Designing a Minibinder for the LINE-1 ORF1 Protein

The target is the LINE-1 retrotransposable element ORF1 protein from Artiodactyla, possibly a single domain of it.

Target sequence: MKNTITEIKNSLETTNSRIQEAEEQISGVEDRLVEITNAEQKREKRLKRNEESLRELWDNIKCTNIHIIGVPEGEEREKGTAKIFEEIIAKNFPNMGKEPLTQIQEAQRVPYKINPRRNIPRHILIKLTKIKDREKILKVAREKKQITYKGTPIRVLADFSAETLQAGREWHNIP

Starting binder, 64 residues: NRRLRRIARILLRRARRQLARASSPAERYRIAQYYANIVRRLAHRLDDDYVYYDFLDALYELMQ

Modelled complex:
Amino acid sequence: MKNTITEIKNSLETTNSRIQEAEEQISGVEDRLVEITNAEQKREKRLKRNEESLRELWDNIKCTNIHIIGVPEGEEREKGTAKIFEEIIAKNFPNMGKEPLTQIQEAQRVPYKINPRRNIPRHILIKLTKIKDREKILKVAREKKQITYKGTPIRVLADFSAETLQAGREWHNIP
Amino acid sequence: NRRLRRIARILLRRARRQLARASSPAERYRIAQYYANIVRRLAHRLDDDYVYYDFLDALYELMQ
């Protein structure tokens, strides 16, 4: 009778120790799950931030400027550079110029300083609000044989920007 | 800025050689972007923007 009670008591102590060990192992697994979850959340935040940075680079590429080359100096005095651009579009790109949604964000001569020693008109820089409008204009400009302003031959070309070069490498990895 | 214009001429000559060897429109565009951006940064840093636009004009002629 006493030996049986002592054996049961020892067996209970052994069982309790094994339960404690199991609880410690479960707690360790739970700690590891928290660590893994936190690391995954950190990774997800990094990925989201990288996606936002790539989207910003993409938007900068899409904001690449248009250059108009060959418009005589001083034409903008009467009506501004934005109006000159609108007339070029209306004359040479009739499907584009009839849409009221071609929005000009910037329109100016570049560089700002006039160099009186130069005979060549400065470029007119155009930045459009809508990237689709820019792409349409540049595509049509590449296809047309001649683009004119008041009978004068002009060129409508894209600027080669730093954002376009760097994003071009990374862009190939983005659908 | 006499030195910047000299550098721009050297870079244009290199661009011409690389454009002549380029096998696709995409490669030609990347070559043009590479050299235009170098000259743009140098022209901006040295406060002589006309060198950049003169370089662009020459580069557009090469891209025809």
């Amino acid at each position: 009778m006493k030996n049986t009670i002592t054996e049961i008591k020892n067996s209970l102590e052994t069982t309790n120790s094994r339960i404690q060990e199991a609880e410690e192992q479960i707690s360790g697994v739970e700690d590891r799950l928290v660590e893994i979850t936190n690391a995954e959340q950190k990774r997800e935040k990094r990925l989201k931030r990288n996606e936002e940075s790539l989207r910003e680079l993409w938007d900068n590429i899409k904001c690449t400027n248009i250059h108009i080359i060959g418009v005589p100096e001083g034409e903008e005095r009467e009506k501004g550079t934005a109006k000159i651009f609108e007339e070029i579009i209306a004359k040479n790109f009739p499907n584009m110029g009839k849409e009221p949604l071609t929005q000009i964000q910037e329109a100016q001569r570049v560089p700002y300083k006039i160099n009186p020693r130069r005979n060549i008109p400065r470029h007119i820089l155009i930045k459009l609000t809508k990237i689709k409008d820019r792409e349409k204009i540049l595509k049509v400009a590449r296809e047309k044989k001649q683009i004119t302003y008041k009978g004068t031959p002009i060129r409508v070309l894209a600027d080669f920007s730093a954002e376009t070069l760097q994003a071009g490498r990374e862009w190939h990895n983005i659908p | 800025n006499r030195r910047l214009r000299r550098i721009a001429r050297i870079l244009l000559r290199r661009a011409r050689r690389q454009l002549a060897r380029a096998s696709s429109p995409a490669e030609r565009y990347r070559i043009a972007q590479y050299y235009a951006n170098i000259v743009r940064r140098l022209a901006h840093r040295l406060d002589d923007d006309y060198v950049y636009y003169d370089f662009l004009d020459a580069l557009y002629e090469l891209m025809q």

Every structure and every verdict on binding below comes from computational prediction; nothing here has been measured.

Problem: Y60 sits near the end of the binder's helix 3, and the starting design is the parent. What does the replacement Y60->W do, trading one aromatic side chain for a larger one?

Solution: The mutant is computed to be neutral, level with the parent, which stays in place. The parent's Y60 lies against the target's I69, L157 and F160, and its side chain hydrogen-bonds to the backbone of A158. W60 keeps all of this and also touches H67, H123 and A158, while the pose shifts. A likely reading is that either aromatic ring can fill this greasy patch.

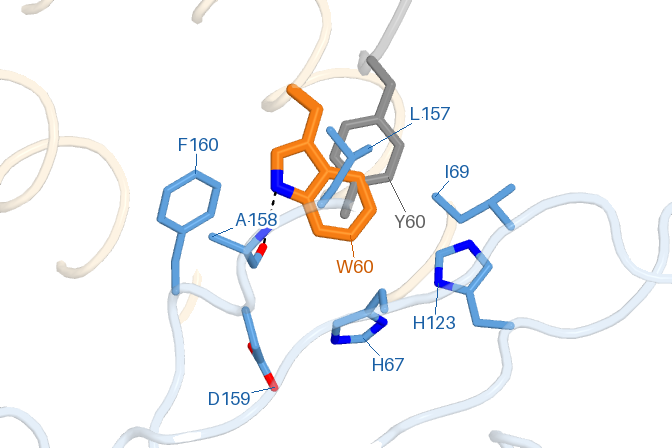
Close-up of Y60->W, with the old side chain in gray, the new one in orange and the target's H67, I69, H123, L157, A158, D159 and F160 in blue. Throughout, dashed lines are the polar contacts of just the one model drawn; the text follows the consensus of the predictions, so the two can differ.

Problem: The next mutant combines A32->R/Y52->A/Y60->L, one replacement on helix 2 and two on helix 3. Can the binder take a long charged side chain at 32 while giving up two aromatic ones?

Solution: By the score it is inferior to the parent by a wide margin, and the parent is kept. In the parent, A32 rests on the target's F160, Y52 only grazes D159, and Y60 holds its greasy patch and the A158 backbone. The prediction settles on no reliable placement for the mutant, so there are no new contacts to compare. Putting a charge beside F160 is a plausible cost, but the three replacements cannot be separated here.

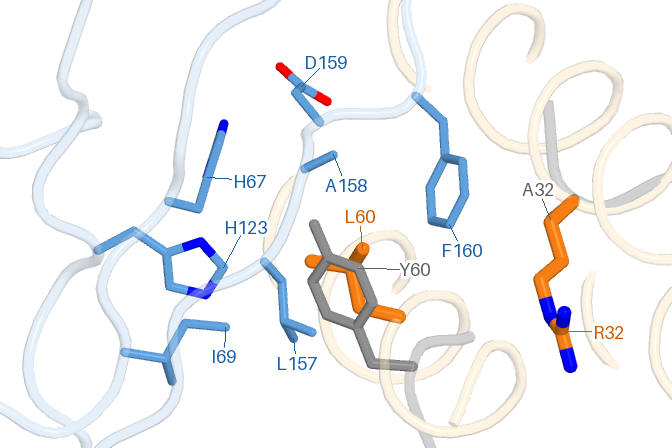
Close-up of Y60->L and A32->R, laid onto the earlier design's pose, with the target's H67, I69, H123, L157, A158, D159 and F160.

Problem: N37 is a small polar residue on helix 2. What follows from N37->K, which makes it longer and positively charged?

Solution: No real change is computed, and the parent stays. The N37 side chain hydrogen-bonds to the backbone of the target's S161 and A162. K37 loses those bonds and lies against S161 instead. Presumably the contact gained roughly offsets the bonds lost, which would make this position helpful rather than decisive.

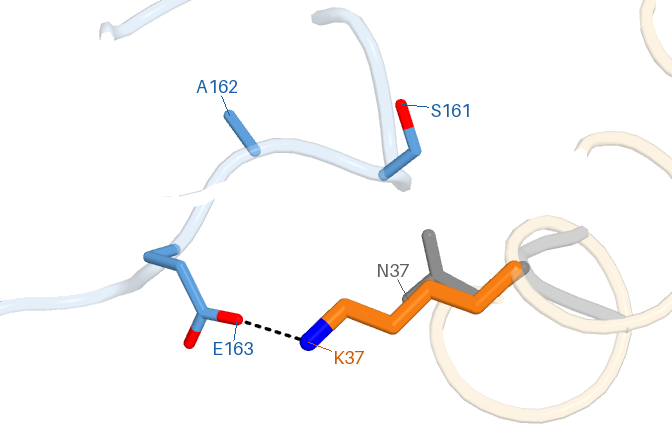
Close-up of N37->K, the old binder laid onto the new pose, with the target's S161, A162 and E163.

Problem: Y60->L now appears alone, replacing the aromatic side chain near the end of helix 3 with a smaller aliphatic one. Is greasiness enough at this position?

Solution: This mutant is computed to be unfavorable against the parent, which is retained. Y60 contributes packing on the target's I69, L157 and F160 plus the hydrogen bond to the A158 backbone; with L60, the prediction no longer commits to a binding pose. Leucine has neither an aromatic ring nor a polar group, so it probably cannot stand in for either role.

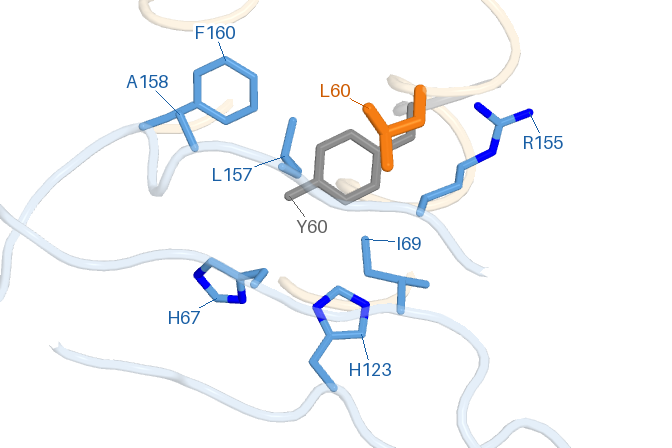
Close-up of Y60->L, with the target's H67, I69, H123, R155, L157, A158 and F160.

Problem: Four replacements arrive together in Q33->N/R40->W/R41->H/L59->M, the first three on helix 2 and the last on helix 3. How much does this broad reshuffle matter?

Solution: The mutant scores on a par with the parent, so the parent carries on. Q33 packs on the target's F160, whereas the shorter N33 merely skims F160 and its neighbors S161, A162 and E163. M59 still covers F160, as L59 does. Neither W40 nor H41 makes a lasting contact, and R40 and R41 do little in the parent. The overall pose shifts. Continued cover of F160 by another flexible, greasy side chain may help explain the even result.

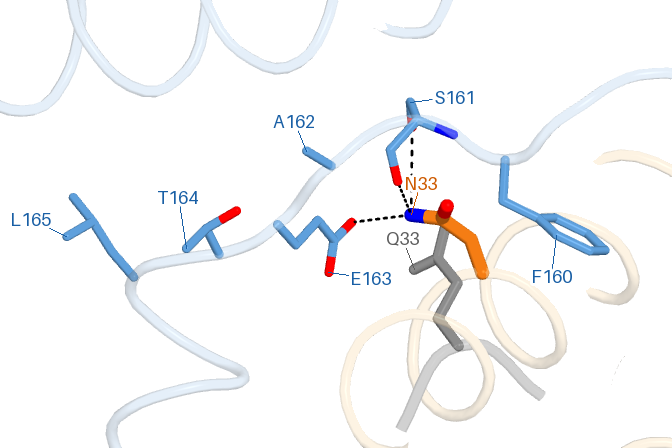
Close-up of Q33->N, with the target's F160, S161, A162, E163, T164 and L165.

Problem: E61, on helix 3, is acidic. Does E61->D, which keeps the charge but shortens the side chain, make a difference?

Solution: The replacement is computed to be favorable, and the mutant becomes the new parent. Both E61 and D61 form a salt bridge with the target's R155, so the main interaction is preserved. The one recorded gain is that nearby Y60 now also packs on A158. The shorter acid may let the helix sit a little better, though the contacts explain the improvement only in part.

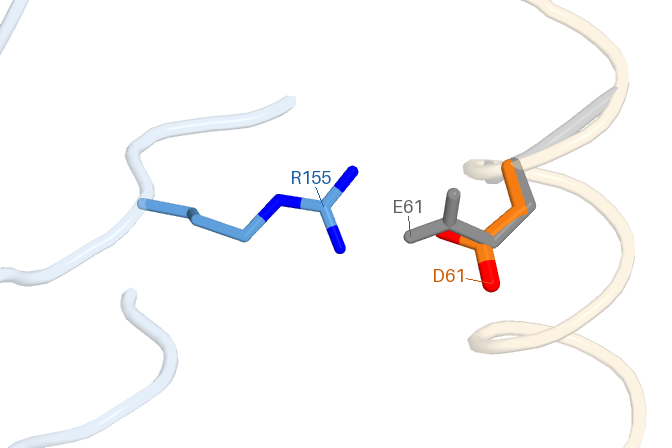
Close-up of E61->D, the old binder laid onto the new pose, with the target's R155.

Problem: With D61 now in the parent, the next mutant is Y29->F/Q33->R/R41->T/Y50->D. Three replacements fall on helix 2 and one at the start of helix 3. What happens when a tyrosine there becomes an acid?

Solution: Parent and mutant come out about equal, and the parent remains. F29 and R33 still pack on the target's F160. T41 only brushes L165, where R41 packs on W171. Y50 packs on P111, N115, R118 and R122 and hydrogen-bonds to the backbone of K113 and N115; D50 swaps this for a salt bridge with R118 and a hydrogen bond to N115. The pose shifts, and N37, Y53 and Y60 each lose a contact. An acid facing arginine is a sensible partial substitute for the lost packing.

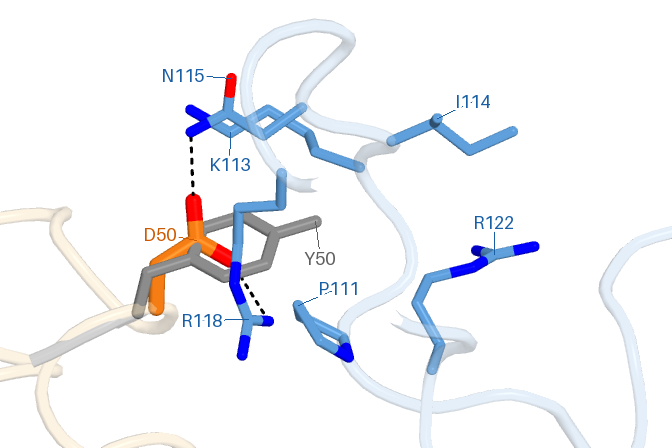
Close-up of Y50->D, with the target's P111, K113, I114, N115, R118 and R122.

Problem: Consider R30->N/R40->Y/D61->Y, two replacements on helix 2 and one on helix 3. Can tyrosine take over from the acid at 61?

Solution: It is far inferior to the parent by the score, and the parent holds its place. N30 removes a positive charge that sat near the target's R55, which ought to be harmless. Y40 gains packing on S161, E163 and T164. D61 loses its salt bridge with R155, and Y61 offers a hydrogen bond and packing in return. D57 also loses its bond to H123, and Y60 its contact with I69. Losing the negative charge opposite R155 may contribute, but the blame cannot be assigned to one replacement.

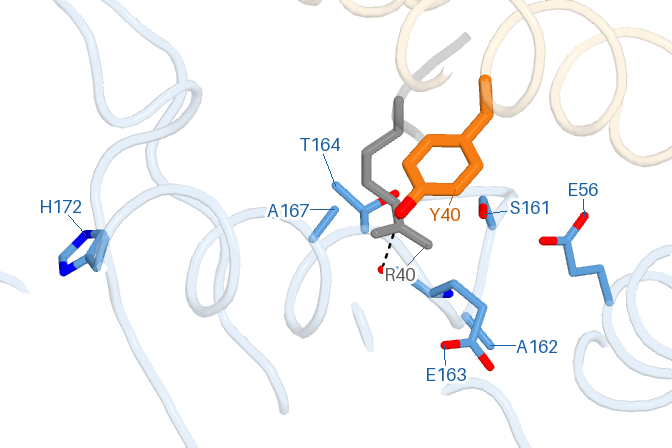
Close-up of R40->Y, with the target's E56, S161, A162, E163, T164, A167 and H172.

Problem: All four replacements in R30->E/A32->N/Y34->N/R41->L lie on helix 2. How does the binder respond to this change of charge, polarity and size?

Solution: Strongly unfavorable is the computed result, so the parent is unchanged. A32 packs on the target's F160 and R41 on W171, while Y34 has no lasting contact and R30 sits near the like-charged R55. For the mutant, no trustworthy pose emerges. Polar N32 beside greasy F160 is a reasonable suspect, yet nothing here isolates it from the other three.

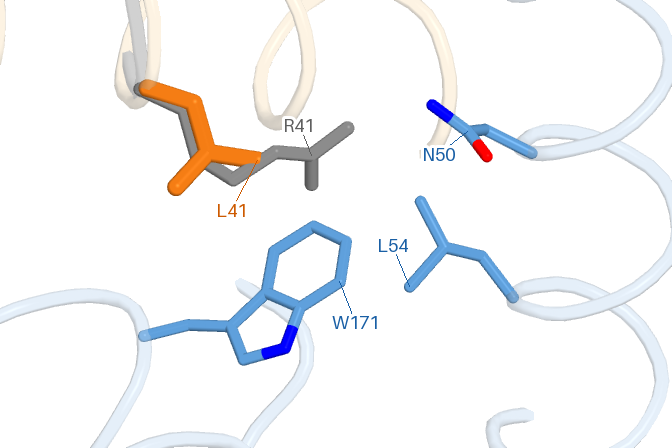
Close-up of R41->L, laid onto the earlier design's pose, with the target's N50, L54 and W171.

Problem: Next is L11->F/D49->L/L56->S, with one replacement on helix 1 and two on helix 3. What becomes of a greasy residue at 49 and a small polar one at 56?

Solution: The parent wins this comparison and is kept; the mutant is computed to be unfavorable. Position 11 has no lasting target contact before or after. D49 packs on the target's P111, but L49 only skims R118. L56 lightly touches H67, H123 and F160, and S56 is just as light on L157, A158 and F160. The predicted pose is a different one, so the loss cannot be pinned to any single position.

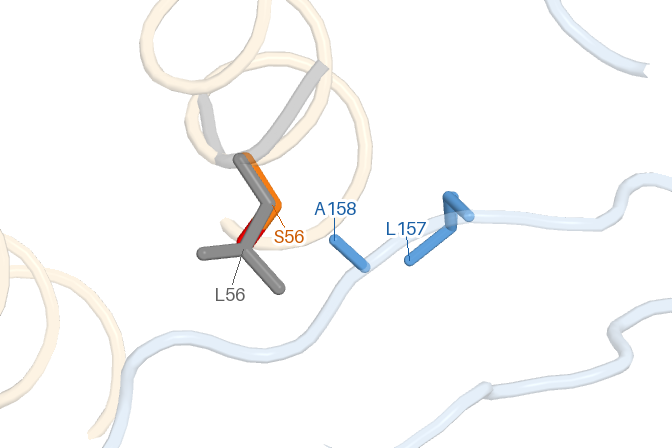
Close-up of L56->S, the old binder laid onto the new pose, with the target's L157 and A158.

Problem: Y60->W returns, this time in a parent that carries D61 beside it. Does the same replacement behave as it did in the starting design?

Solution: Here it is inferior to the parent by the score, and Y60 stays. Y60 packs on the target's I69, L157, A158 and F160 and hydrogen-bonds to the A158 backbone. W60 retains only L157 and F160, and N37 loses its packing on A162 as the pose shifts. The bulkier ring seems to depend on its surroundings, since the earlier W60 kept its contacts.

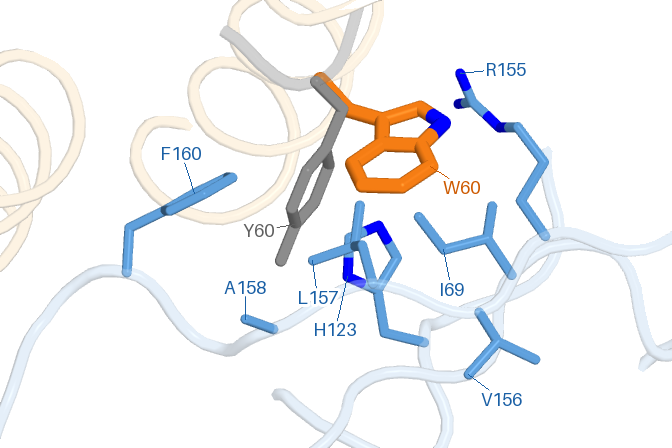
Close-up of Y60->W, with the target's I69, H123, R155, V156, L157, A158 and F160.

Problem: The mutant R14->Y/H44->N/D54->W changes one residue on each helix. What does it cost to swap an acid for a large aromatic at 54?

Solution: Computed as unfavorable, the mutant is dropped and the parent continues. Positions 14 and 44 have no lasting target contact either way. D54 forms a salt bridge with the target's R118, which W54 only grazes. D57 picks up a salt bridge with R118, but N37 loses its hold on A162 and Y53 its contact with H67. Losing an acid that pairs with arginine is the likeliest cost, though the replacements came as a group.

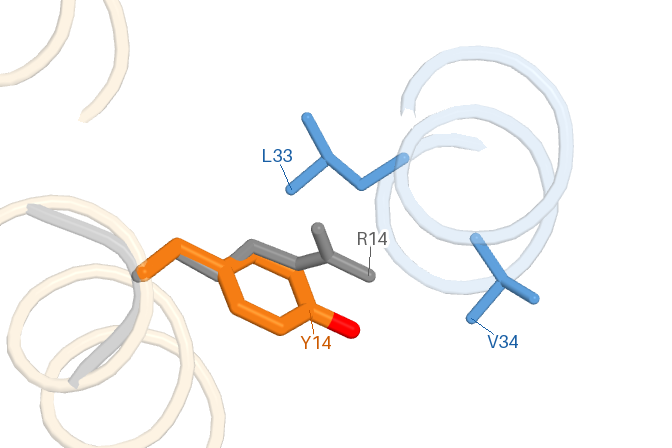
Close-up of R14->Y, the old binder laid onto the new pose, with the target's L33 and V34.

Problem: R14 on helix 1 now changes alone, in R14->K. Does one positive side chain serve as well as the other?

Solution: Essentially nothing changes by the score, and the parent is kept. Neither R14 nor K14 has a steady contact with the target, and the charge is the same. The pose does shift, and N37 loses its hydrogen bond and packing at A162. The even result fits a position away from the interface.

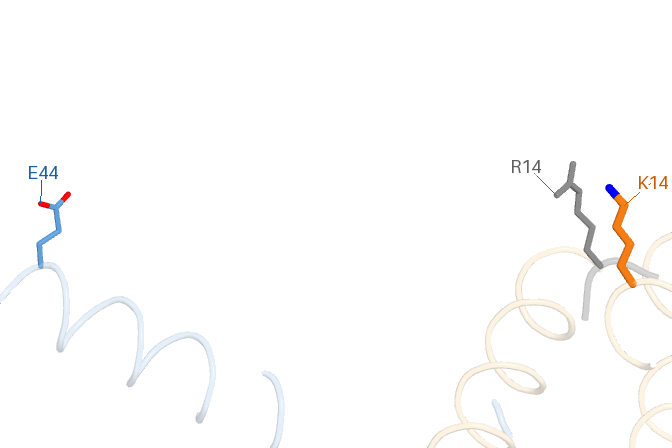
Close-up of R14->K, with the target's E44.

Problem: A26->L/L56->N/Y60->W pairs a larger greasy residue at the start of helix 2 with two replacements on helix 3. Can tryptophan at 60 work in this company?

Solution: The mutant is superior to the parent by a large margin, and it becomes the new parent. L26 packs on the target's L57, where A26 touched nothing. N56 trades light contacts for side-chain hydrogen bonds to the backbone of A158 and F160. W60 now reaches L138 and R142 as well as L157, A158 and F160. Y52 gains hydrogen bonds to D159 and the S161 backbone, while Q33 and N37 lose some packing. Since W60 alone did worse in the previous parent, its partners must matter, but their shares are unknown.

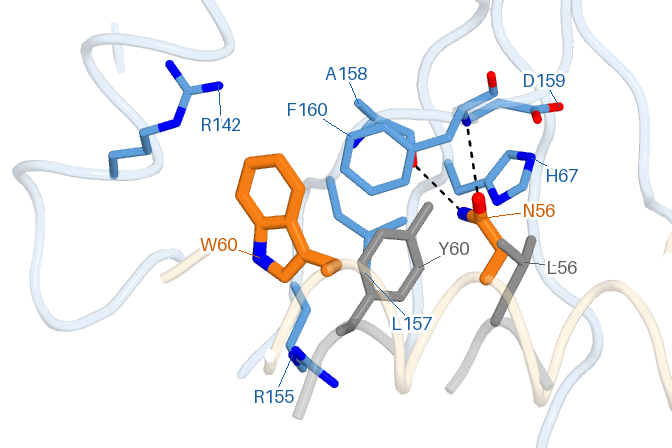
Close-up of Y60->W and L56->N, with the target's H67, R142, R155, L157, A158, D159 and F160.

Problem: Building on that parent, the next mutant is L26->N/R40->K/R41->A/D57->E. Three replacements trim or soften helix 2, and one lengthens an acid on helix 3. Is the new L26 needed?

Solution: Once more the mutant is computed to be favorable, and it takes over as the parent. N26 gives up the contact with the target's L57, so that contact appears dispensable. K40 loses the salt bridge with D159 but keeps a hydrogen bond to S161; position 41 is idle either way. D57 bonds to H123, whereas E57 packs on I69 and L157 and forms a salt bridge with R155. Y29 gains a hydrogen bond to R134, and Q33 regains packing on F160. The longer acid's reach to R155 is a plausible benefit, not an isolated one.

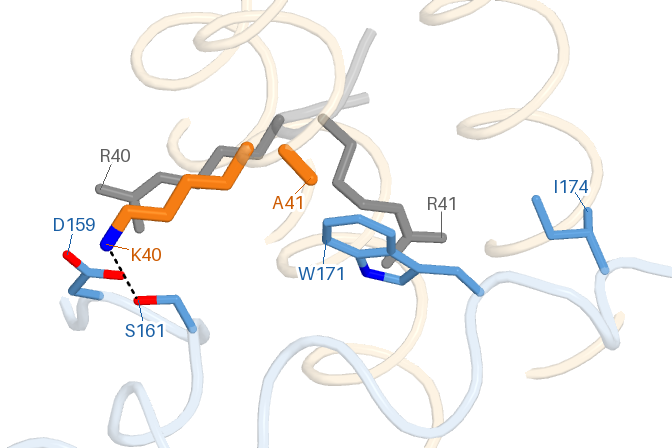
Close-up of R40->K and R41->A, with the target's D159, S161, W171 and I174.

Problem: E57, on helix 3, has just entered the parent. What if E57->R reverses its charge?

Solution: The score barely moves, so the parent stays. E57 packs on the target's I69 and L157 and pairs with R155. R57 keeps the packing but places like charge near R155, and N56 loses a hydrogen bond to H67. A clear penalty might be expected, and the contacts do not explain its absence; perhaps the retained packing matters more than the charge.

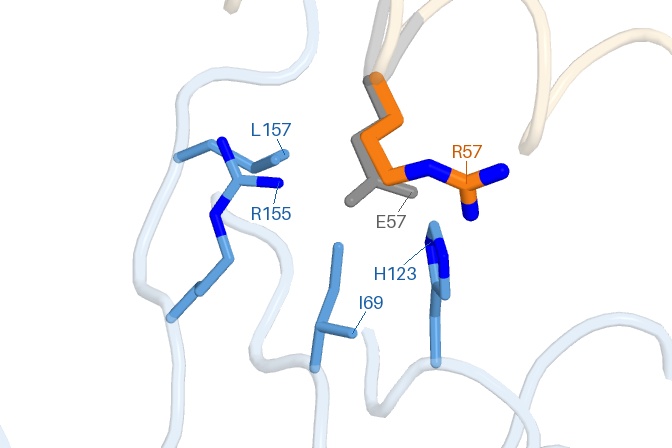
Close-up of E57->R, with the target's I69, H123, R155 and L157.

Problem: R30->K/L59->I/W60->M makes one conservative change on helix 2 and two on helix 3. Can a flexible greasy side chain replace the tryptophan?

Solution: This mutant falls far below the parent by the score, and the parent is retained. Position 30 has no lasting contact before or after, and I59 still packs on the target's F160, as L59 does. M60 keeps L157 and F160 but loses L138, R142 and A158. The smaller, non-aromatic side chain probably covers less of the patch, though the replacement at 59 may also play a part.

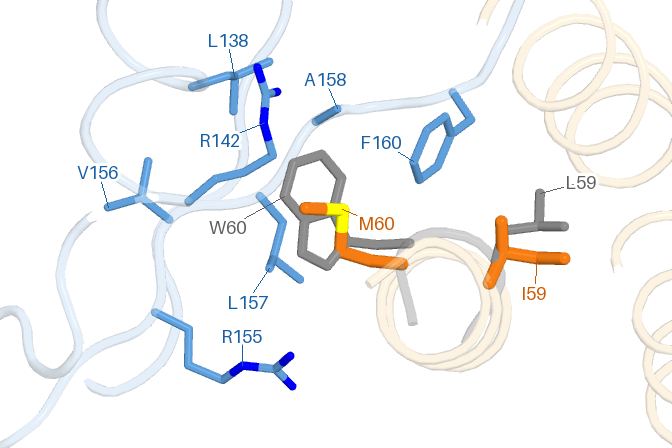
Close-up of W60->M and L59->I, with the target's L138, R142, R155, V156, L157, A158 and F160.

Problem: The mutant A20->R/A43->S/D49->E/W60->D places an acid where the tryptophan stands on helix 3, with milder changes on each helix. Can charge do the work of a ring?

Solution: Mutant and parent are computed to be nearly equal, and the parent is kept. Positions 20 and 43 lack steady contacts, and E49 packs on the target's P111 just as D49 does. W60 covers L138, R142, L157, A158 and F160; D60 keeps only L157 and F160 but adds a salt bridge with R155. E57 loses its packing on L157. The new charge pairing may make up for the lost surface.

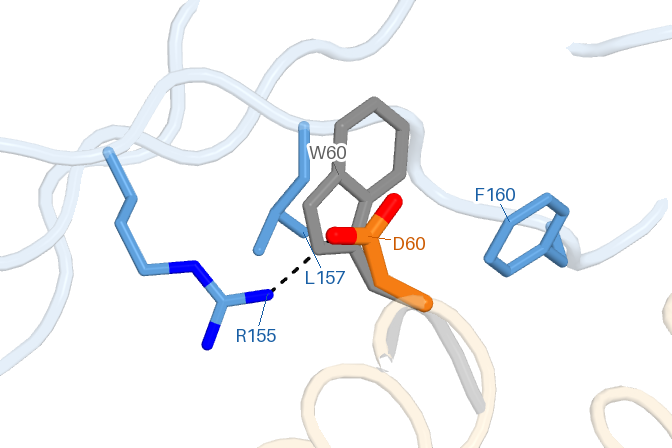
Close-up of W60->D, the old binder laid onto the new pose, with the target's R155, L157 and F160.

The best design overall is therefore the parent that carries A26->N/R40->K/R41->A/L56->N/D57->E/Y60->W/E61->D relative to the start. It is computed to be far superior to the starting design, with a confidently predicted interface.

Final binder: NRRLRRIARILLRRARRQLARASSPNERYRIAQYYANIVKALAHRLDDDYVYYDFNEALWDLMQ

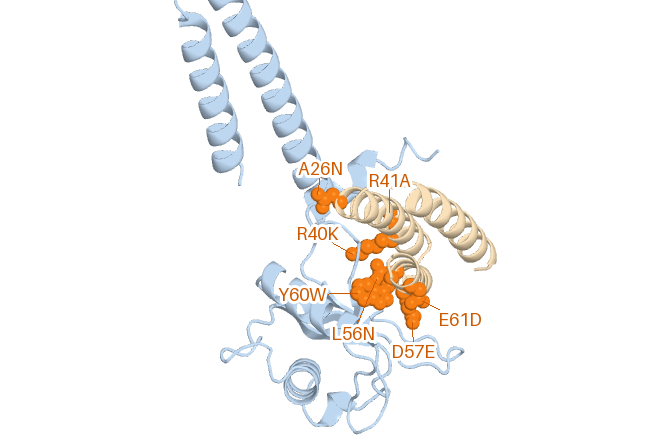
The whole final complex, with the target in pale blue, the binder in pale orange and the side chains that differ from the start shown as orange spheres.

What does this target want from a binder? The predictions favor a greasy cradle around the target's F160, built from Y29, A32, Q33 and A36 on helix 2 and L59 on helix 3. Position 32 looks best kept small and nonpolar: both mutants with a polar or charged residue there did very badly, though never with that replacement alone. Positions 29 and 33 tolerate some variety.

Position 60 needs a side chain with more to offer than plain greasiness. Tyrosine and tryptophan can both serve, but tryptophan depends on its neighbors, and an acid held level within a group. Leucine alone was worse, and methionine appeared in a mutant that did much worse. Asparagine at 56, which reaches the target's backbone, belongs to the most successful combination, without proof of its own share.

The target's arginines favor acids nearby. D61 is the best-supported choice, since its replacement was tested alone; it faces R155. D54 faces R118, and losing it coincided with a poorer result. E57 also pairs with R155, yet arginine there cost little, so its charge is not essential. Y50 and Y53 cover the region around P111, and D49 adds to it; an acid can replace Y50 within a group, while leucine at 49 appeared in a poorer one. N37 is useful but replaceable.

The things to avoid, as far as these predictions go, are polar or charged bulk against F160, plain aliphatic side chains at 60, and giving up the acids that face R118 and R155 without something in return. Changes at positions that never touch the target, such as 14, offer little to gain.